# Mutating a minibinder against a tail assembly chaperone

The surface this binder covered on the tail assembly chaperone was mostly helical. One stretch offered glutamines and leucines, while another combined a nonpolar patch around a methionine with polar and charged side chains leading into a loop.

Target sequence: MREEVYELEDPVEVSGNKVSIVRLKRPDFDLICELGLPADCSSQQEQLKLLREYVIRLSGLPKETVGRFGVADSMELVSKVGSFFTRSDSATRKRP

Starting minibinder, 90 residues: SMARIEFSPKQKKFLRKFKRMLLRDNRPLLEEFMRRYAGGRPPEDIDPEELFQAMRQVKDSGVPVSGNMNFLLLLADLALQAAQEEAAKQ

This is the structural model for those sequences.
């Protein structure tokens, strides 16, 4: 399974553990069934909360670590995760 | 004579970064936005400031948008918030 790698602009440290890189897995079917699709959210606030939960689950990082990310880094991560669900015809040049 | 919303230099820098991120991660969605709401120009042809203003105008208009387009508008709001926070650090 391919991972996306993102380098934090502002690395964080929680309980002596420094994080400077976030590795994001792609969601599998079970996770999508558990959490739902971002496009089905009825408000931006709900959509942001869902996308952040995907960041937590797909990175394997603790919730408190993800909560320490700055807004710019959080925006990049949310954008990356959201792109997993918005891939359309023009985004997919089939990856064998 | 176009009236423009005034952006600080730090905000302009961040809006350029925002547009690069969209082209890198969400190009098809940005292309759809341009077709539906910004006259159909290629996304390379819109300045970052103009793009941000157009996204805010669509959100402020209250027109219904798809959940994918709602995601794009969410990113625009996060970009504004991030730009404002960076400017306030000075």
């Amino acid at each position: 399974m391919r991972e996306e790698v993102y380098e934090l602009e502002d690395p964080v440290e929680v309980s002596g553990n420094k994080v400077s890189i976030v590795r994001l897995k792609r969601p599998d079917f079970d996770l999508i069934c558990e959490l739902g699709l971002p496009a089905d959210c009825s408000s931006q606030q709900e959509q942001l909360k869902l996308l952040r939960e995907y960041v937590i689950r797909l990175s394997g990082l603790p919730k408190e670590t993800v909560g320490r990310f700055g807004v710019a880094d959080s925006m990049e991560l949310v954008s990356k995760v959201g792109s997993f669900f918005t891939r359309s015809d023009s985004a997919t040049r089939k990856r064998p | 004579s176009m009236a423009r919303i005034e952006f600080s230099p730090k905000q302009k820098k961040f809006l350029r970064k925002f547009k690069r991120m969209l082209l890198r991660d969400n190009r098809p969605l940005l292309e759809e936005f341009m077709r539906r709401y910004a006259g159909g120009r290629p996304p390379e042809d819109i300045d970052p400031e103009e793009l941000f203003q157009a996204m805010r105008q669509v959100k402020d208009s209250g027109v219904p948008v798809s959940g994918n387009m709602n995601f794009l508008l969410l990113l625009a709001d996060l970009a504004l918030q991030a730009a404002q926070e960076e400017a306030a650090k000075q």

Every structure and effect described here was computed by modelling the interface, and none was measured.

In the starting model, binder helix 1 laid F14, F18 and M21 against target M75 and paired D25 with target K80. Helix 3 ran from target Q44 and Q47 across to V71 and A72, and K59 in helix 2 also reached target Q44. Each candidate carried one mutation in the binder and was compared with the template, meaning the best design up to that point.

## Candidate 1: G67E

Under G67E, predicted affinity fell sharply. In helix 3, the backbone of G67 had hydrogen-bonded to target Q47, but with glutamate the binder could not be placed reliably. Glycine lets a backbone approach closely, so there may have been no room for a long, charged side chain.

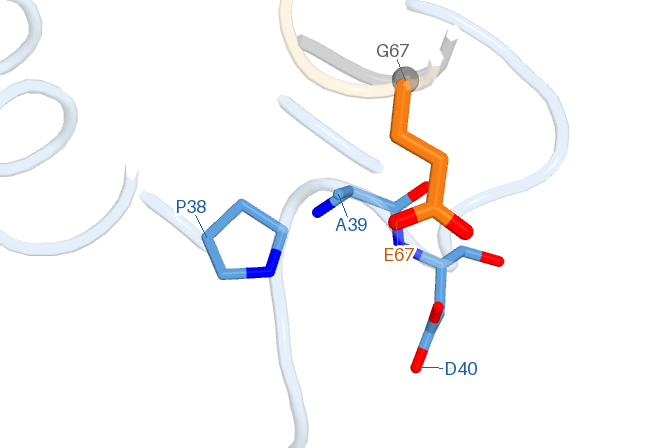
G67E laid onto the earlier design's pose near target P38, A39 and D40, with the old residue in gray, the new one in orange and the target's residues in blue. These views use one predicted model apiece and draw its polar contacts as dashes; the description keeps to bonds found in a majority of the models.

## Candidate 2: L74F

Following L74F, modelled binding was greatly reduced. L74 in helix 3 had rested against target L48, and the phenylalanine version gave no dependable binding arrangement. Both residues are hydrophobic, which suggests the trouble lay in the ring's size or shape.

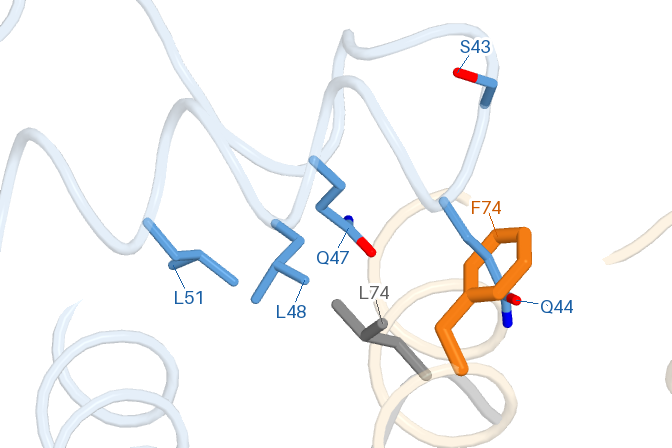
L74F overlaid on the earlier design's pose, with target S43, Q44, Q47, L48 and L51.

## Candidate 3: D25I

Compared with the template, D25I produced much looser predicted binding. D25 in helix 1 had formed a salt bridge with target K80, and with isoleucine the binder's position became uncertain. Losing that charge pair was a likely cause.

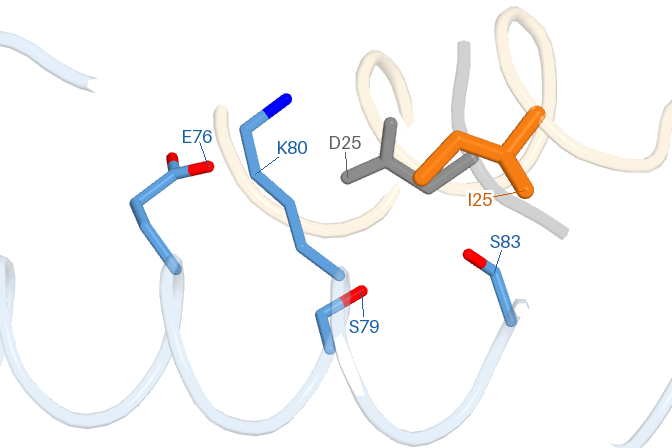
D25I beside target E76, S79, K80 and S83.

## Candidate 4: I5V

Under I5V, computed affinity hardly moved, and the template was kept. Neither residue made lasting contact with the target from this loop, so trimming one carbon probably mattered little. Binder F18 picked up packing against target A72, without apparent benefit.

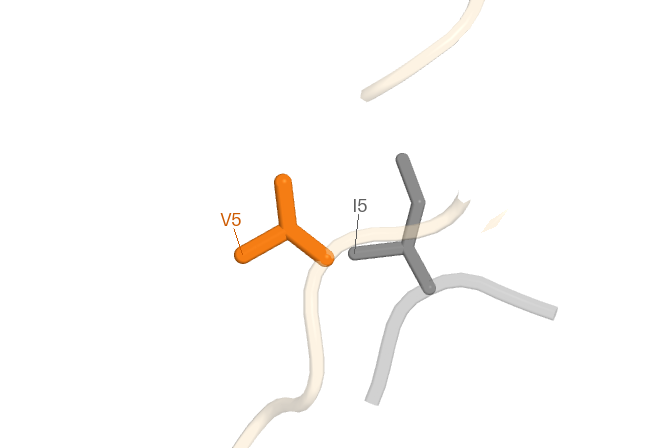
I5V, with no target residue near enough to draw.

## Candidate 5: N68H

Following N68H, predicted binding was reduced. N68 in helix 3 had only grazed target A39 and T86, yet histidine left the complex without a trustworthy model. The ring may have been too bulky, though such faint contacts could not settle the reason.

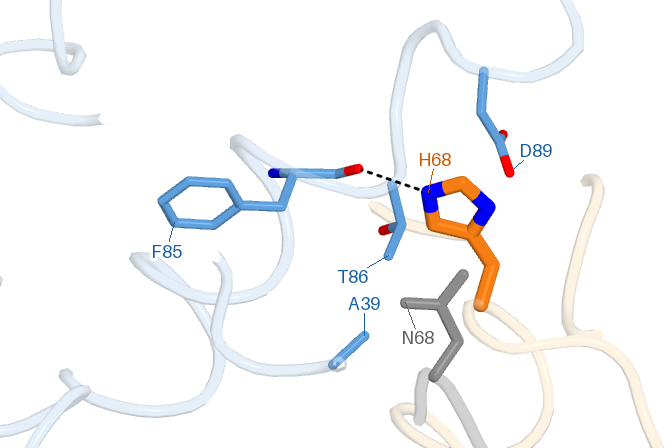
N68H near target A39, F85, T86 and D89.

## Candidate 6: D60E

Relative to the template, D60E gave tighter predicted binding and was carried forward. Neither acid engaged the target consistently from this helix 2 position, and binder F71 actually lost its packing against target T86, so the contacts did not explain the gain. Glutamate generally suits helices better than aspartate and may have steadied the binder's fold.

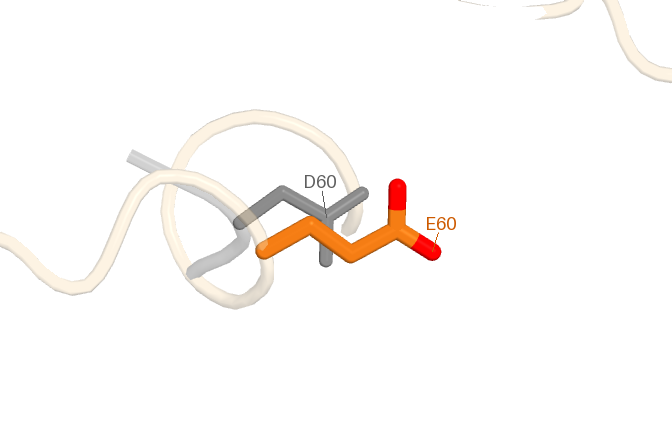
D60E, with no target residue within drawing range.

## Candidate 7: V63E

Under V63E, modelled affinity rose substantially, and this candidate became the template. The loop residue had no persistent target partner before or after. Binder N70 regained packing against target Q44, also seen in the starting model, but that hardly explained so large a change. Perhaps glutamate suited the loop better than hydrophobic valine.

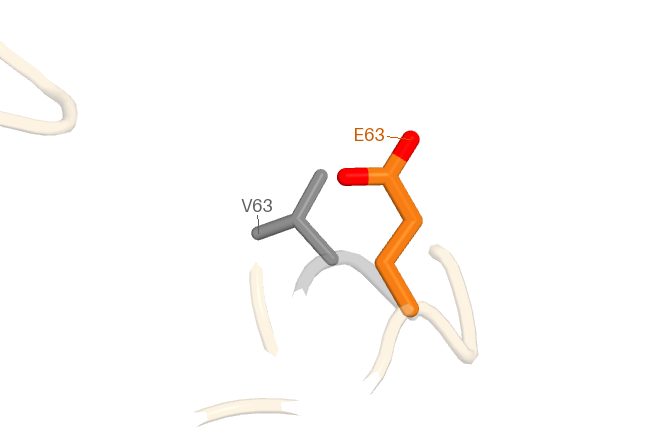
V63E, with the target too distant to be drawn.

## Candidate 8: A79G

Following A79G, predicted binding was essentially unaltered, so alanine stayed. Both residues only brushed target M75 from helix 3, suggesting that the methyl group contributed little. Packing of binder F14 with target A72, and of binder F71 with target S79, disappeared at no clear cost.

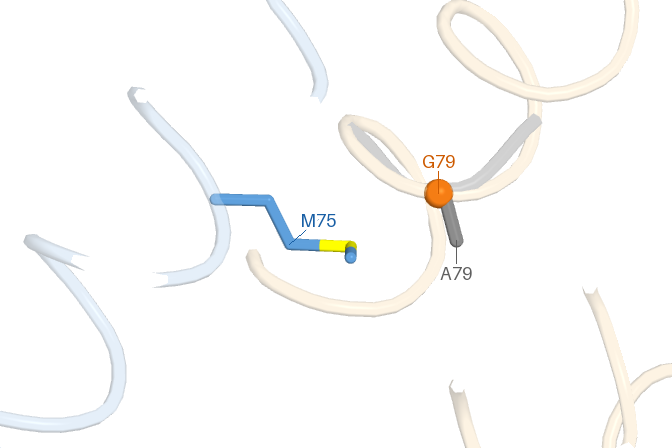
A79G next to target M75.

## Candidate 9: F18H

Set against the template, F18H produced far looser computed binding. In this template, F18 in helix 1 touched target M75 only lightly. Histidine sat more firmly against it, but binder F14 lost its own contact with that methionine. New contacts from binder K59 and N70 to target Q44 did not compensate. A more polar ring plausibly disturbed the hydrophobic cluster.

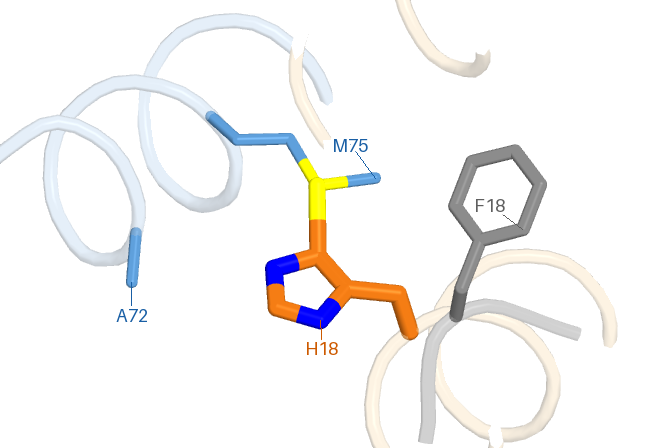
F18H alongside target A72 and M75.

## Candidate 10: M21Y

Under M21Y, predicted affinity dropped steeply. M21 in helix 1 had stretched across target M75, E76 and S79, whereas tyrosine kept only E76. Binder D25 also lost a hydrogen bond to target S79, although it escaped the like charge of E76. A rigid ring apparently could not follow the surface as flexible methionine had.

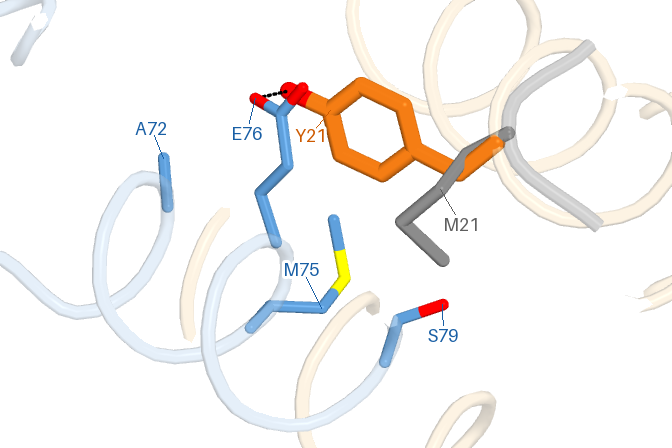
M21Y with target A72, M75, E76 and S79.

## Candidate 11: R27A

Following R27A, modelled binding was about the same, and the mutation was not kept. Although it sat in helix 1 near interface residues, neither arginine nor alanine held a stable target contact here, which probably explained the tolerance.

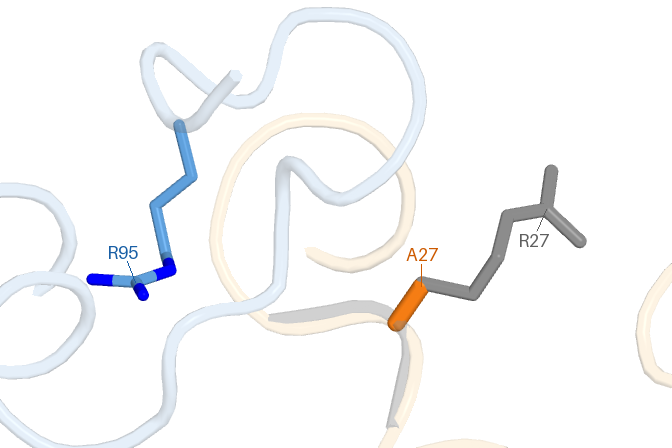
R27A near target R95.

## Candidate 12: D77M

D77M produced much weaker predicted binding than the template. Both residues only skimmed target Q44 from helix 3, but other contacts shifted. Binder F14 left target A72 and M75, and binder K59 traded its hydrogen bond with target Q44 for packing. Binder F18 and A79 gained contact with target A72 and M75, respectively. The aspartate may have helped indirectly, by keeping the binder's helices aligned.

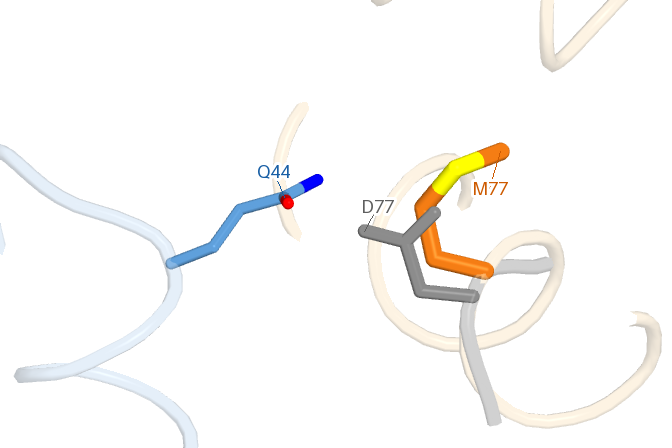
D77M beside target Q44.

## Candidate 13: A82F

Under A82F, computed affinity declined heavily. A82 in helix 3 had nestled against target V71 and A72, and phenylalanine left no convincing bound position. A gap that fitted a methyl group was probably too tight for an aromatic ring.

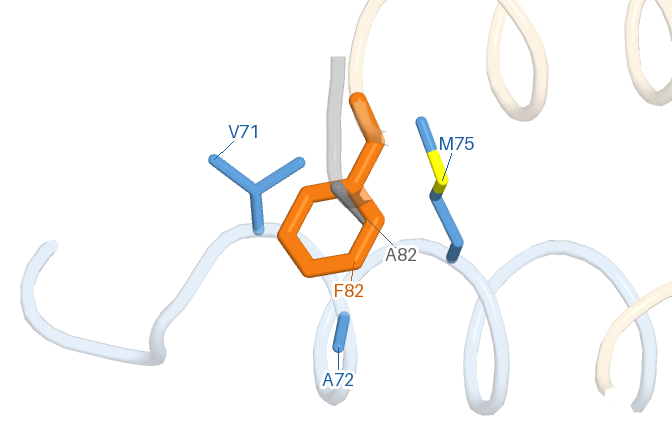
A82F with target V71, A72 and M75.

## Candidate 14: F14L

Following F14L, predicted binding was strongly reduced. F14 in helix 1 had covered target A72 and M75, while leucine held no consistent contact. Binder F18 picked up target A72, and binder K59 and N70 added contacts with target Q44, without making up the loss. Hydrophobicity alone seemed insufficient without the ring's reach and broad face.

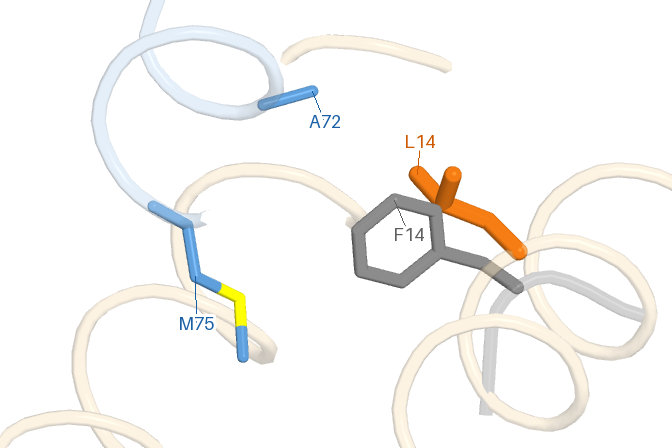
F14L near target A72 and M75.

## Candidate 15: L75K

Compared with the template, L75K gave far looser modelled binding. L75 in helix 3 had lain against target V78 and S79, and the lysine variant could not be positioned with confidence. Burying a charge in place of that nonpolar packing was probably too costly.

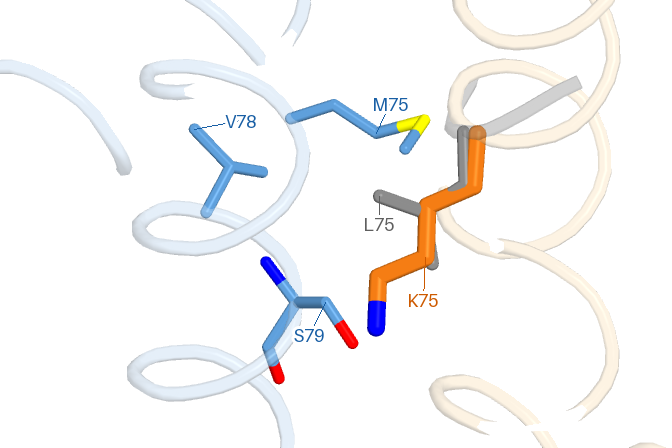
L75K placed on the earlier design's pose, with target M75, V78 and S79.

## Candidate 16: N26L

Under N26L, predicted affinity moved upward, making this the new template. N26 in helix 1 had hydrogen-bonded to target T86 at the start, but by now it bonded to target S79, including its backbone. Leucine instead settled against target G82 and S83. Binder F71 gained packing with target Q47 and lost it with S79, and binder N70 lost its packing with target Q44. The small glycine and serine likely offered a surface where nonpolar packing was worth more than the former hydrogen bonds.

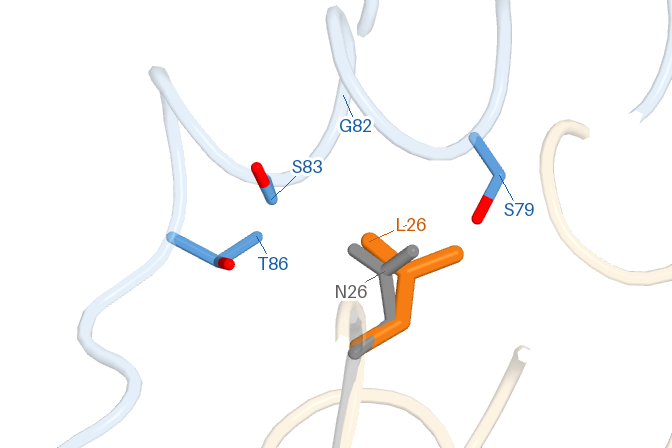
N26L among target S79, G82, S83 and T86.

## Candidate 17: F14E

Following F14E, computed binding was severely reduced. Like leucine, glutamate failed to maintain the ring's contacts with target A72 and M75. The effect spread from helix 1 to helix 3, where binder L78, Q81 and E85 all lost their packing against target V71. Both substitutions pointed to a need for the ring, and a charge was probably a further mismatch for this nonpolar patch.

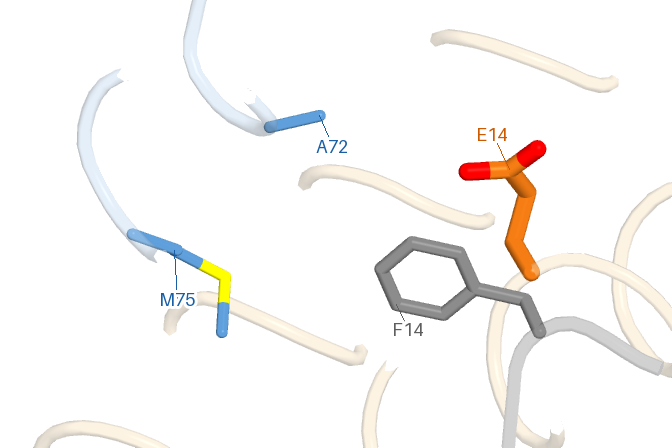
F14E beside target A72 and M75.

## Candidate 18: M21K

Relative to the template, M21K produced much looser predicted binding. From helix 1, lysine kept contact with target E76 and added a salt bridge to it, but gave up M75 and S79. Binder F18 also lost target M75, while binder D25 lost its hydrogen bond to target S79 and its proximity to E76. As with tyrosine, holding E76 alone seemed a poor exchange for methionine's wider coverage.

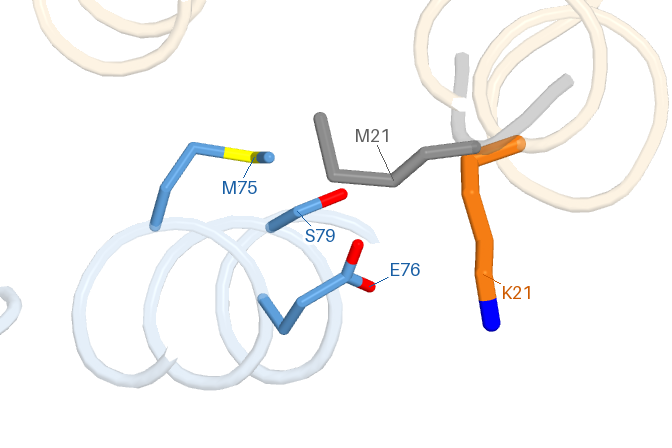
M21K with target M75, E76 and S79.

## The best design: N26L, D60E and V63E

Candidate 16 was the best overall, carrying D60E, V63E and N26L. Its predicted binding was far stronger than that of the starting design, and its interface was modelled with confidence.

Final sequence: SMARIEFSPKQKKFLRKFKRMLLRDLRPLLEEFMRRYAGGRPPEDIDPEELFQAMRQVKESGEPVSGNMNFLLLLADLALQAAQEEAAKQ

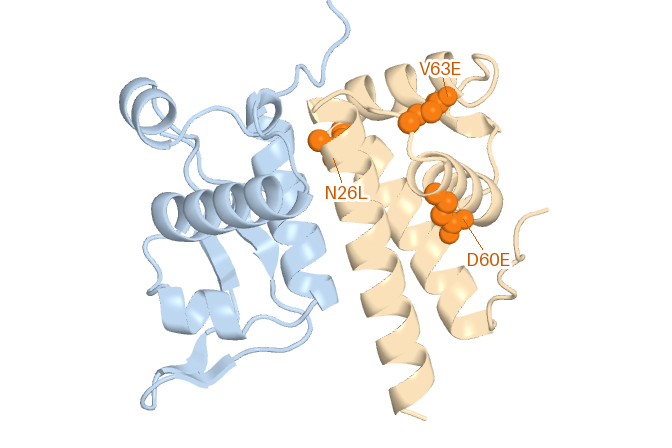
The whole final complex, with the target in pale blue, the binder in pale orange and the side chains changed by N26L, D60E and V63E as orange spheres.

## What this target wants from a binder

The predictions favored closely fitted nonpolar side chains over target V71, A72 and M75: phenylalanine at binder positions 14 and 18, flexible methionine at 21 and small alanine at 82. Leucine suited position 74 against target L48, position 75 against target S79, and position 26 against target G82 and S83. Binder F71 and L78 also lined the interface but were never varied.

Among the polar contacts, the models favored an acid at binder position 25, facing target K80, and glycine at 67, whose backbone bonded to target Q47. Binder K59 and N70 supplied hydrogen bonds to target Q44 and Q47, though their importance went untested. Away from the main contacts, glutamate was preferred at binder positions 60 and 63, and N68 and D77 fared better than their replacements, for reasons that remained unclear.

The changes to avoid, on these predictions, were bulky side chains at binder positions 21, 67, 74 and 82, polar or charged ones at 14, 18, 21 and 75, and removal of the ring at 14 or the acid at 25. Even a new salt bridge at 21 did not make up for the contacts lost with it.